# Editing a minibinder against a mycobacterial DUF1942 protein

The target is a DUF1942 domain-containing protein from *Mycobacterium simiae*, possibly just one domain of it. The site considered here combines loops, strand segments and a short helical turn. All structures and outcomes below are model predictions, not experimental results.

Target sequence: MAITTFATAVGVGFAGASSALATENPPVRNFGAEHTLVDAGGAVIQGITVTNLQPSNDPIPYPQRRGELWEATATIKAIRGTVTPIIPNFNARAANGQNYQNLAGVPTALGLHPGGIPQGDETNGKLYFDVVGQHPDSVVYNAGGRDLFIWKS

Starting binder, 67 residues: MKELIEEIKKRGKEYVEKGYISEDNLVSIMQKVDISADDETSLKYFKYNIDIIGESIKEALEILKNE

Structure prediction before any mutation:
């Protein structure tokens, strides 16, 4: 049995090179739309929805904060198999291309939980970002530098 | 702290070798590990996270093999 880890479009990233959209165009949908991620040769399928990208007033234990706290809400559905969210893959992005990695290692009361989601269940929780600079207008699911899908207004 | 970082790296590499975590996903996780190197709570979170991700994929592959 051959099992292939799901891989979406592969981008070749060079600083100063033509934009990734010239060689790779990840799916872009409005906030509230569901992107589907297929893994483990189809044995794991998750639905991912992001909403409510906005400034945050939530109290989080992040004393290193340098800018404005922002949040979004992720909803993860376990369409097939047990799904474990890879929370570090979520980024907020501004129109000028600046990325803000989420604060995945910060313990938060309302944050998206990293635990496994049984088939047929869903979970939701917040993603938090330390925004220094232009305000983000999108959330990007990015694995190892490669954009897989995007939510935008 | 360095010992926990090496445990995370070792576990991640084992999972990549077995096909339980993609190389791209490991890169994303390790970037956060590197940023959090001074924070034991964050490192324990990433150890838990990589373990549960890998075991979830392992379980899914075992189910698929038996179908």

Each mutant is made from the best design so far and compared with it. Edited residues always belong to the binder.

## 1. Gly19→Asn/Leu61→Trp

Gly19 lies in a loop and Leu61 in helix 3. The model cannot place the starting binder reliably, so neither has assignable contacts. Following these edits, the complex shows impaired predicted binding. The placement remains uncertain, leaving no contacts to explain why, and the starting design stays.

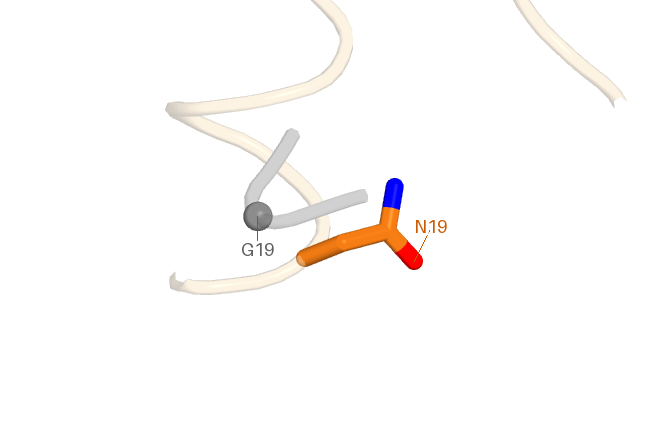
Gly19→Asn, with the old binder overlaid on the new pose, the old residue gray and the new orange; no target residue (blue in close-ups) is near enough to draw. Dashes in these pictures mark polar contacts in a single prediction; the text counts only contacts that most of the models share.

## 2. Lys32→His

Lys32, in helix 2, likewise has no dependable contacts. Of the starting design and this mutant, the mutant is predicted to be much the better binder, and His32 is carried forward. The binder now settles into a defined position, where His32 hydrogen-bonds to the backbone of target Pro88 and rests against Pro88 and Gln101. A compact, polar ring probably anchors here better than a flexible lysine.

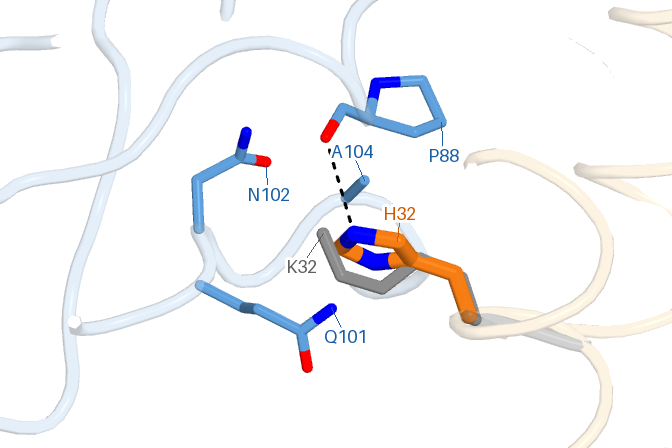
Lys32→His with target Pro88, Gln101, Asn102 and Ala104.

## 3. Asp24→Glu/Ile29→Trp

In helix 2, Asp24 touches target Ala143 and Gly144, shares a backbone hydrogen bond with Gly144 and forms a salt bridge with Arg146. Ile29 touches target Ile86. The predicted call is sharply reduced binding, and the pair is dropped. The binder's placement becomes uncertain again. Tryptophan's bulk is a plausible cause, but this mutant cannot separate the edits.

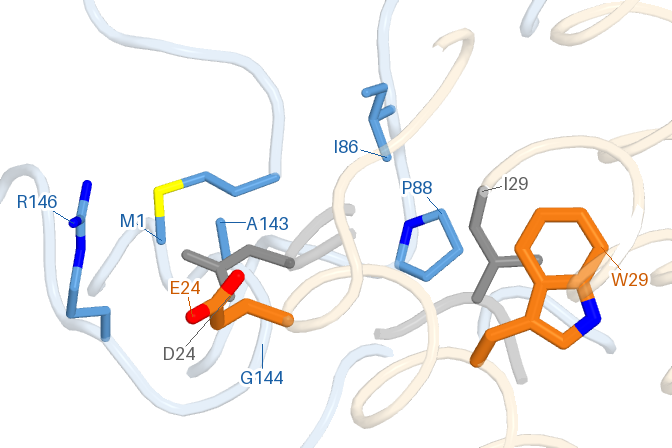
Asp24→Glu/Ile29→Trp with target Ile86, Pro88, Ala143, Gly144 and Arg146.

## 4. Ile29→Phe/Tyr45→Trp

Ile29 leans on target Ile86, and Tyr45, in helix 3, on target Gly105 and Pro114. Given these edits, the model expects greatly diminished binding, so neither is kept. Phe29 meets Pro88 instead, while Trp45 adds contact with Pro107 and a hydrogen bond to Ala104's backbone. Binder Ser28 loses target Asn89, and binder Ile57 loses target Ala40 and Val44, suggesting that the larger rings together unseat the helices.

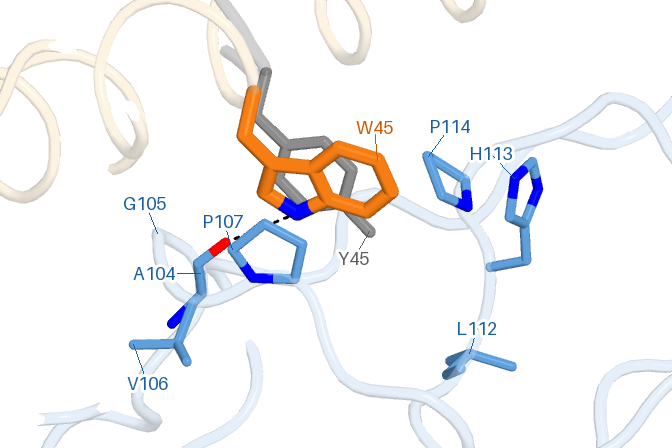
Tyr45→Trp with target Ala104, Gly105, Pro107 and Pro114.

## 5. Ile53→Trp

Ile53, in helix 3, sits against target Thr84 and Ile86. Swapped into the best design so far, tryptophan severely impairs predicted binding and is discarded. It keeps both neighbours, reaches Pro88 and hydrogen-bonds to Pro85's backbone. Those gains do not explain the outcome, though the indole may be too large to sit comfortably.

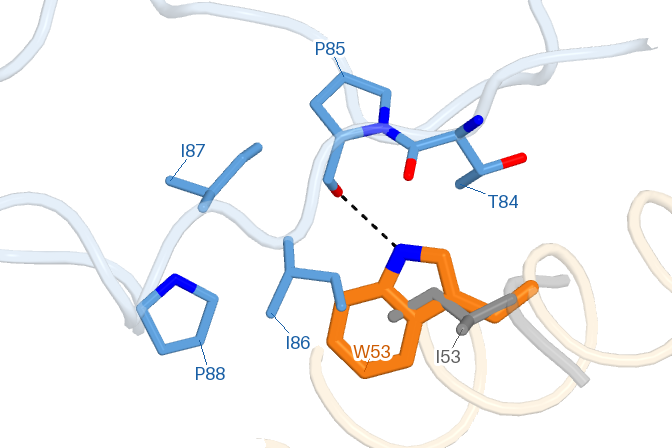
Ile53→Trp with target Thr84, Pro85, Ile86 and Pro88.

## 6. Asn49→Tyr

Asn49, in helix 3, touches target Pro114. With tyrosine here, the binder is predicted to hold more loosely, so Asn49 stays. Tyr49 contacts Pro88 and Pro114 and hydrogen-bonds to the backbone of Pro85 and Ile87, but binder Leu61 leaves target Ala40. The long side chain may lever the far end of the helix away.

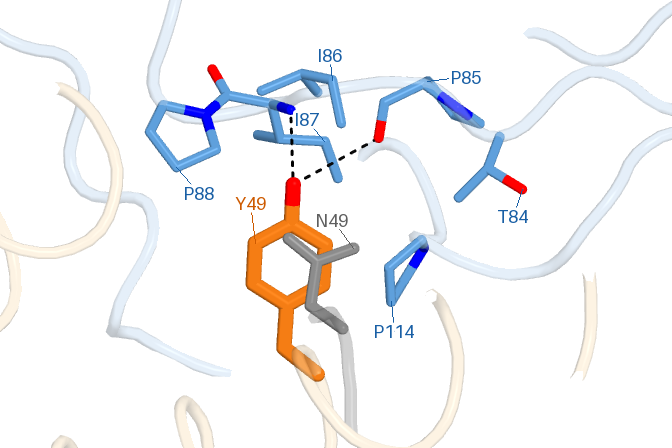
Asn49→Tyr with target Pro85, Ile87, Pro88 and Pro114.

## 7. His32→Phe

His32 lies against target Pro88 and Gln101 and hydrogen-bonds to Pro88's backbone. After the edit, modelled binding is strongly impaired, and histidine is retained. Phe32 keeps both neighbours and adds Ala104, but cannot form the hydrogen bond. Binder Asn49 and Ile52 also lose target Pro114 and Gly115, respectively. A ring alone seems insufficient.

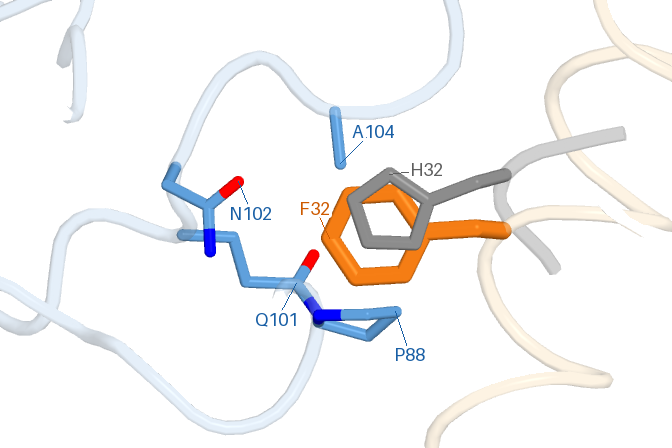
His32→Phe with target Pro88, Gln101 and Ala104.

## 8. Asp24→Tyr

Asp24 meets target Ala143 and Gly144 and pairs its charge with Arg146. Neither this mutant nor the best design so far is predicted to bind clearly better, so Asp24 remains. Tyr24 lies against Ala143 and Arg146 and preserves the backbone bond to Gly144. The salt bridge may be dispensable, or the ring may compensate for it.

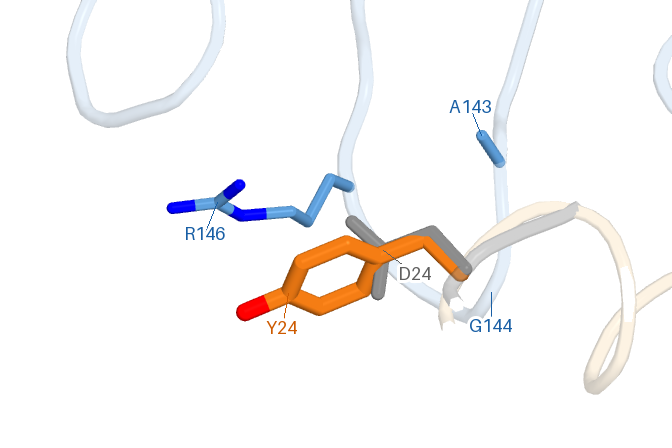
Asp24→Tyr with target Ala143, Gly144 and Arg146.

## 9. Asp24→Glu/Ile57→Ala

Asp24 adjoins target Ala143, Gly144 and Arg146, while Ile57, in helix 3, covers target Ala40 and Val44. The prediction is essentially no effect on binding, and the pair is not adopted. Glu24 keeps the backbone bond without the salt bridge, and Ala57 only grazes Ala40. A new hydrogen bond from binder Glu59 to target Thr82 may offset the losses. Tolerance of Glu24 here casts suspicion on Trp29 in mutant 3.

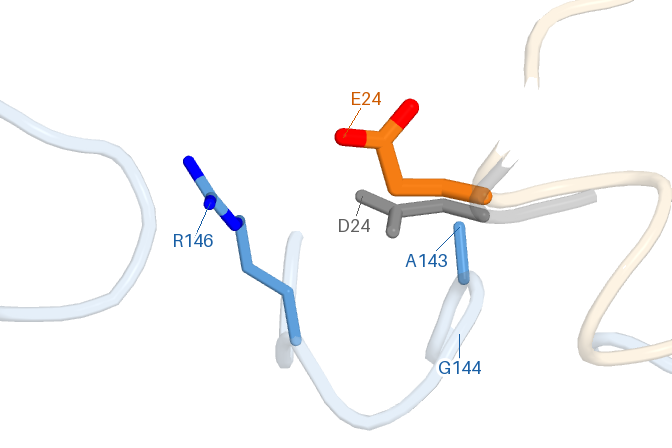
Asp24→Glu with target Ala143, Gly144 and Arg146.

## 10. Ile52→Glu

Ile52, in helix 3, touches target Thr84 and Gly115. Given glutamate, the model expects improved binding, and Glu52 joins the best design so far. It keeps both contacts, hydrogen-bonds to Gly116's backbone, and bonds to Thr84 through its own backbone. Binder Asn49 gains a bond to target Pro85's backbone, though binder Glu67 loses its salt bridge with target Arg80. The exposed backbone of this glycine-rich loop probably suits a hydrogen-bond acceptor.

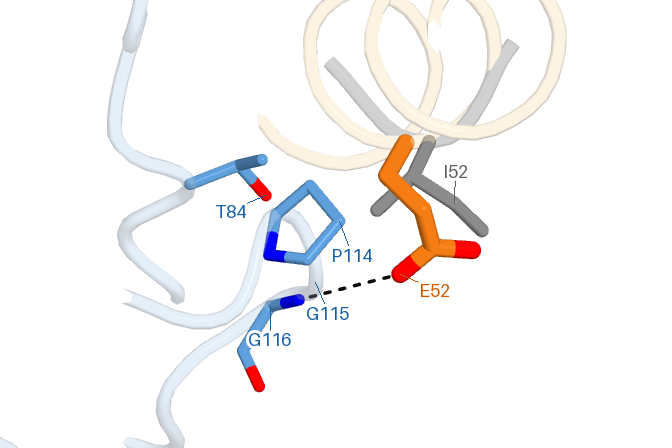
Ile52→Glu with target Thr84, Gly115 and Gly116.

## 11. His32→Trp

His32 still contacts target Gln101 and bonds to Pro88's backbone. Introducing tryptophan greatly weakens predicted binding, so His32 stays. Trp32 touches Pro88 and Ala104 but loses Gln101 and the hydrogen bond. Tryptophan has a ring NH too, so the size of the ring and the placement of its donor probably matter.

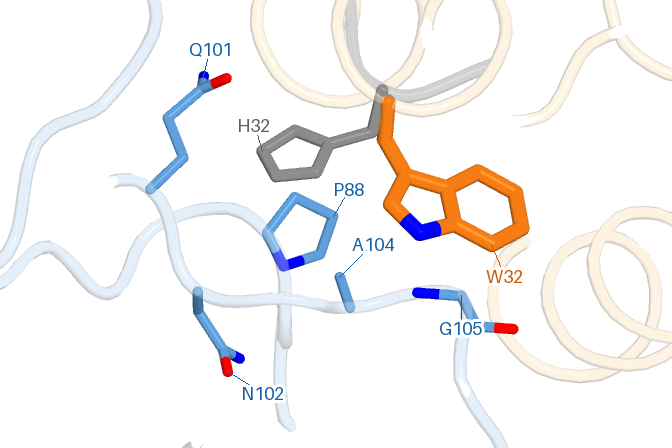
His32→Trp with target Pro88, Gln101 and Ala104.

## 12. Asp24→Gln

Asp24 now touches target Ala143, with its backbone bond to Gly144 and its salt bridge to Arg146. The glutamine mutant is predicted to bind about as well and is not adopted. Gln24 gives up only the salt bridge, suggesting that the charge contributes little.

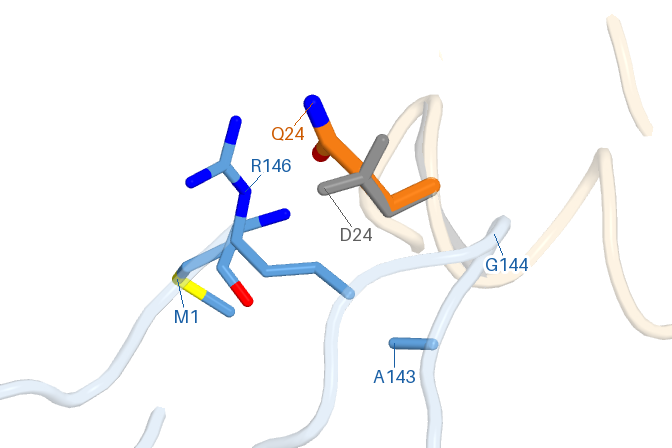
Asp24→Gln with target Ala143, Gly144 and Arg146.

## 13. Asp24→Ser

A much smaller side chain replaces Asp24 beside target Ala143, Gly144 and Arg146. The complex shows unchanged predicted binding, so Asp24 remains. Ser24 keeps the Ala143 contact and the Gly144 bond. That bond joins two backbones, which may explain why such different side chains serve.

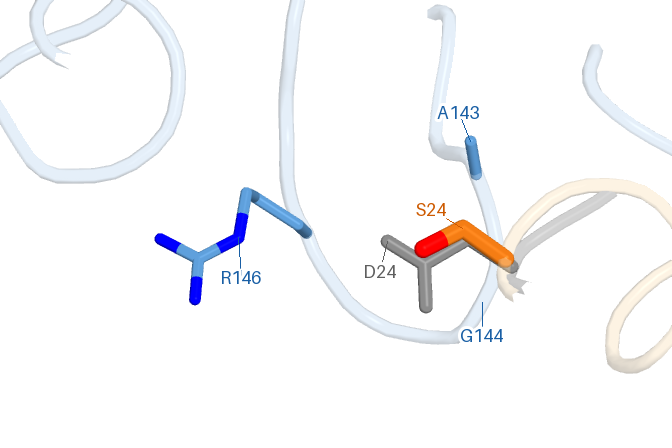
Asp24→Ser with target Ala143, Gly144 and Arg146.

## 14. Asn25→Ile

Asn25, in helix 2, touches target Ile86 and hydrogen-bonds to Asn89. Of the two designs, the best design so far is the better predicted binder and is kept. Ile25 cannot make that bond and moves against Ala143 and Gly144, while binder Asp24 and Val27 lose their hold there. The branched hydrophobic side chain appears to shift the helix.

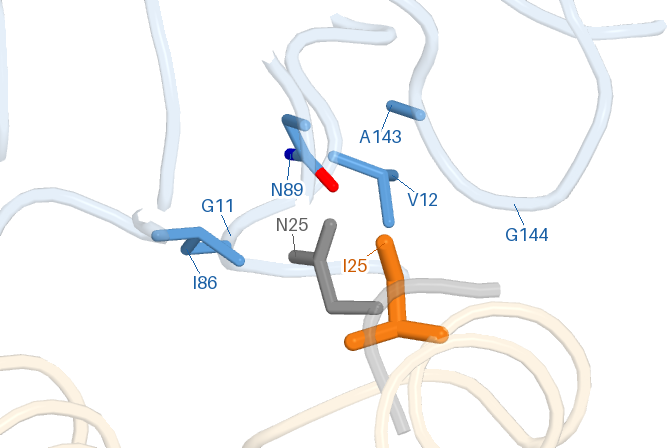
Asn25→Ile with target Ile86, Asn89, Ala143 and Gly144.

## 15. Asn25→His

Histidine takes over Asn25's place by target Ile86 and Asn89. The predicted call is greatly reduced binding, and the edit is dropped. His25 keeps both interactions, so its own contacts do not explain this. Binder Ile57 loses target Asp39, Ala40 and Val44, hinting that the ring tilts the binder.

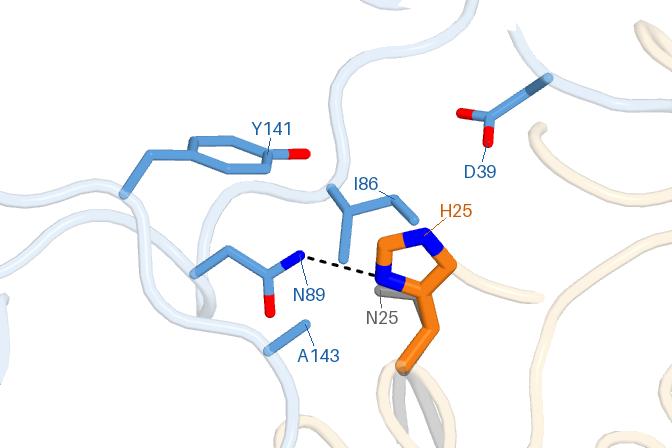
Asn25→His with target Asp39, Ile86 and Asn89.

## 16. Asp24→Tyr

This edit returns, now alongside Glu52, with Asp24 facing target Ala143, Gly144 and Arg146. The model expects unaltered binding, and Asp24 stays. Tyr24 touches all three and keeps the backbone bond, while binder Glu67 regains its salt bridge with target Arg80. The position again seems permissive.

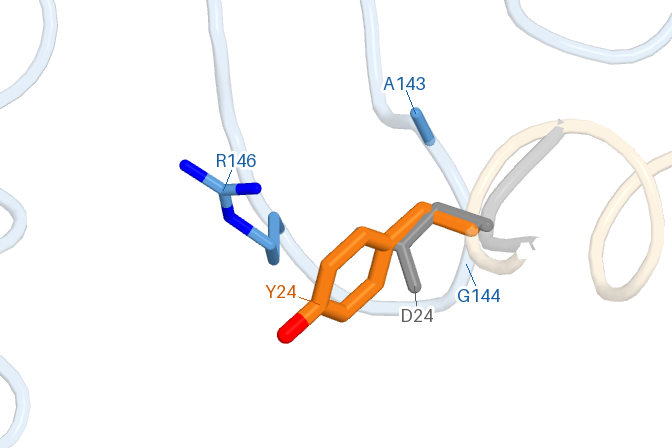
Asp24→Tyr with target Ala143, Gly144 and Arg146.

## 17. Ile29→Tyr/Ser42→Asn

Ile29 touches target Ile86. Ser42, in helix 3, sits against target Gly105 and hydrogen-bonds to its backbone. Swapped in together, these edits impair predicted binding and are discarded. Tyr29 reaches Pro88 as well as Ile86, Asn42 loses the hydrogen bond, and binder Asp24 loses its bond to target Gly144. Crowding at 29 or the longer side chain at 42 could be responsible.

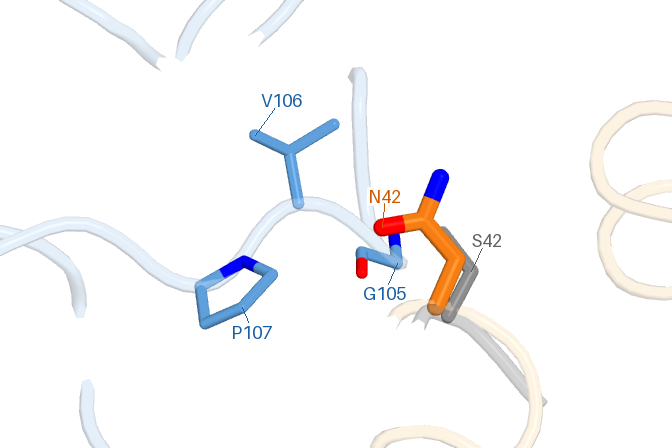
Ser42→Asn with target Gly105, Val106 and Pro107.

## 18. Phe46→His/Ala60→Ile

In helix 3, Phe46 covers target Pro88, Ala104 and Gly105, and Ala60 touches target Ala43. This mutant is predicted to bind far more loosely and is not kept. His46 loses Pro88, Ile60 additionally reaches Gly81, and binder Ile57 comes away from target Asp39, Ala40 and Val44. Poorer hydrophobic cover at 46, extra bulk at 60, or both may be the cause.

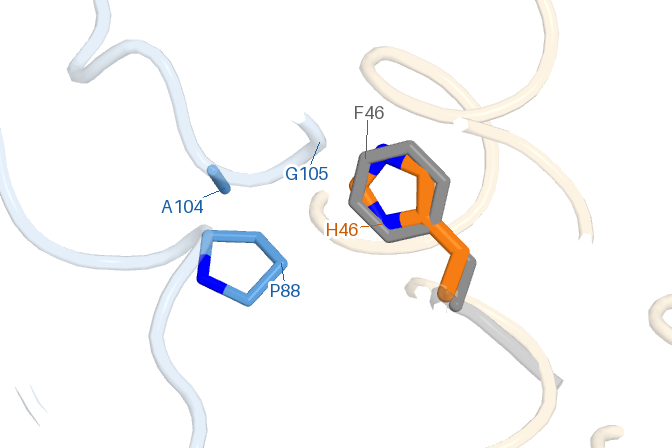
Phe46→His with target Pro88, Ala104 and Gly105.

## 19. Asn49→Leu/Ser56→Asn

Asn49 touches target Pro114 and hydrogen-bonds to the backbone of Pro85 and Pro114. Ser56, also in helix 3, touches target Thr82 and bonds to Thr84. Following these edits, predicted binding improves, and both are carried forward. Leu49 trades its hydrogen bonds for contact with Pro88, while Asn56 preserves serine's interactions. Binder His32 gains target Asn102, and binder Ile29 leaves target Ile86. Leucine may cover Pro88 without tyrosine's bulk, but neither edit can be credited alone.

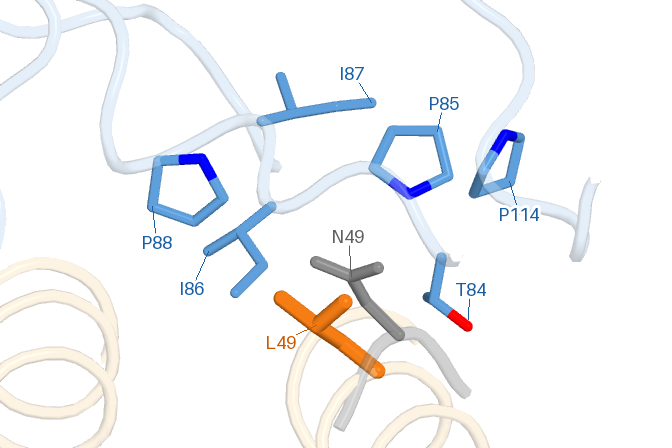
Asn49→Leu with target Pro85, Pro88 and Pro114.

## The best design and what the target wants

The best design overall carries Lys32→His/Asn49→Leu/Ile52→Glu/Ser56→Asn. It has a confidently modelled interface and far better predicted binding than the start.

Final sequence: MKELIEEIKKRGKEYVEKGYISEDNLVSIMQHVDISADDETSLKYFKYLIDEIGENIKEALEILKNE

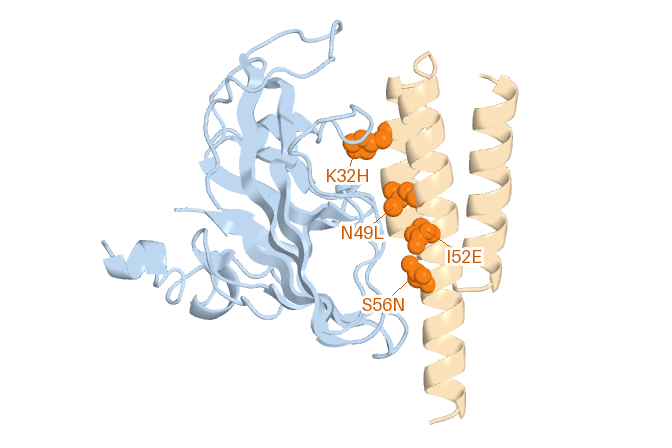
The final complex, with the target pale blue, the binder pale orange and side chains that differ from the start as orange spheres.

The predictions favor an interface centred on target Pro88. Binder His32 supplies a small ring that hydrogen-bonds to the backbone there, while hydrophobic Phe46 and Leu49 cover the proline. Nearby, they favor compact Asn25 against target Asn89 and aliphatic Ile53 against target Thr84 and Ile86.

Around this centre, binder Ser28, Ser42 and Asn56 provide short polar side chains for hydrogen bonds, and binder Tyr45 lies against target Ala104 and Pro114. Glutamate is favored over isoleucine at binder position 52, although it is not among the final model's main contacts. Position 24 accepts varied side chains, with its backbone bonded to target Gly144.

The predictions disfavor phenylalanine or tryptophan at binder position 32, isoleucine or histidine at 25, tyrosine at 49 and tryptophan at 53. Aromatics at 29 also fare poorly, though they are only tested alongside other edits. On this surface, a bulkier side chain that adds local contacts often costs others elsewhere.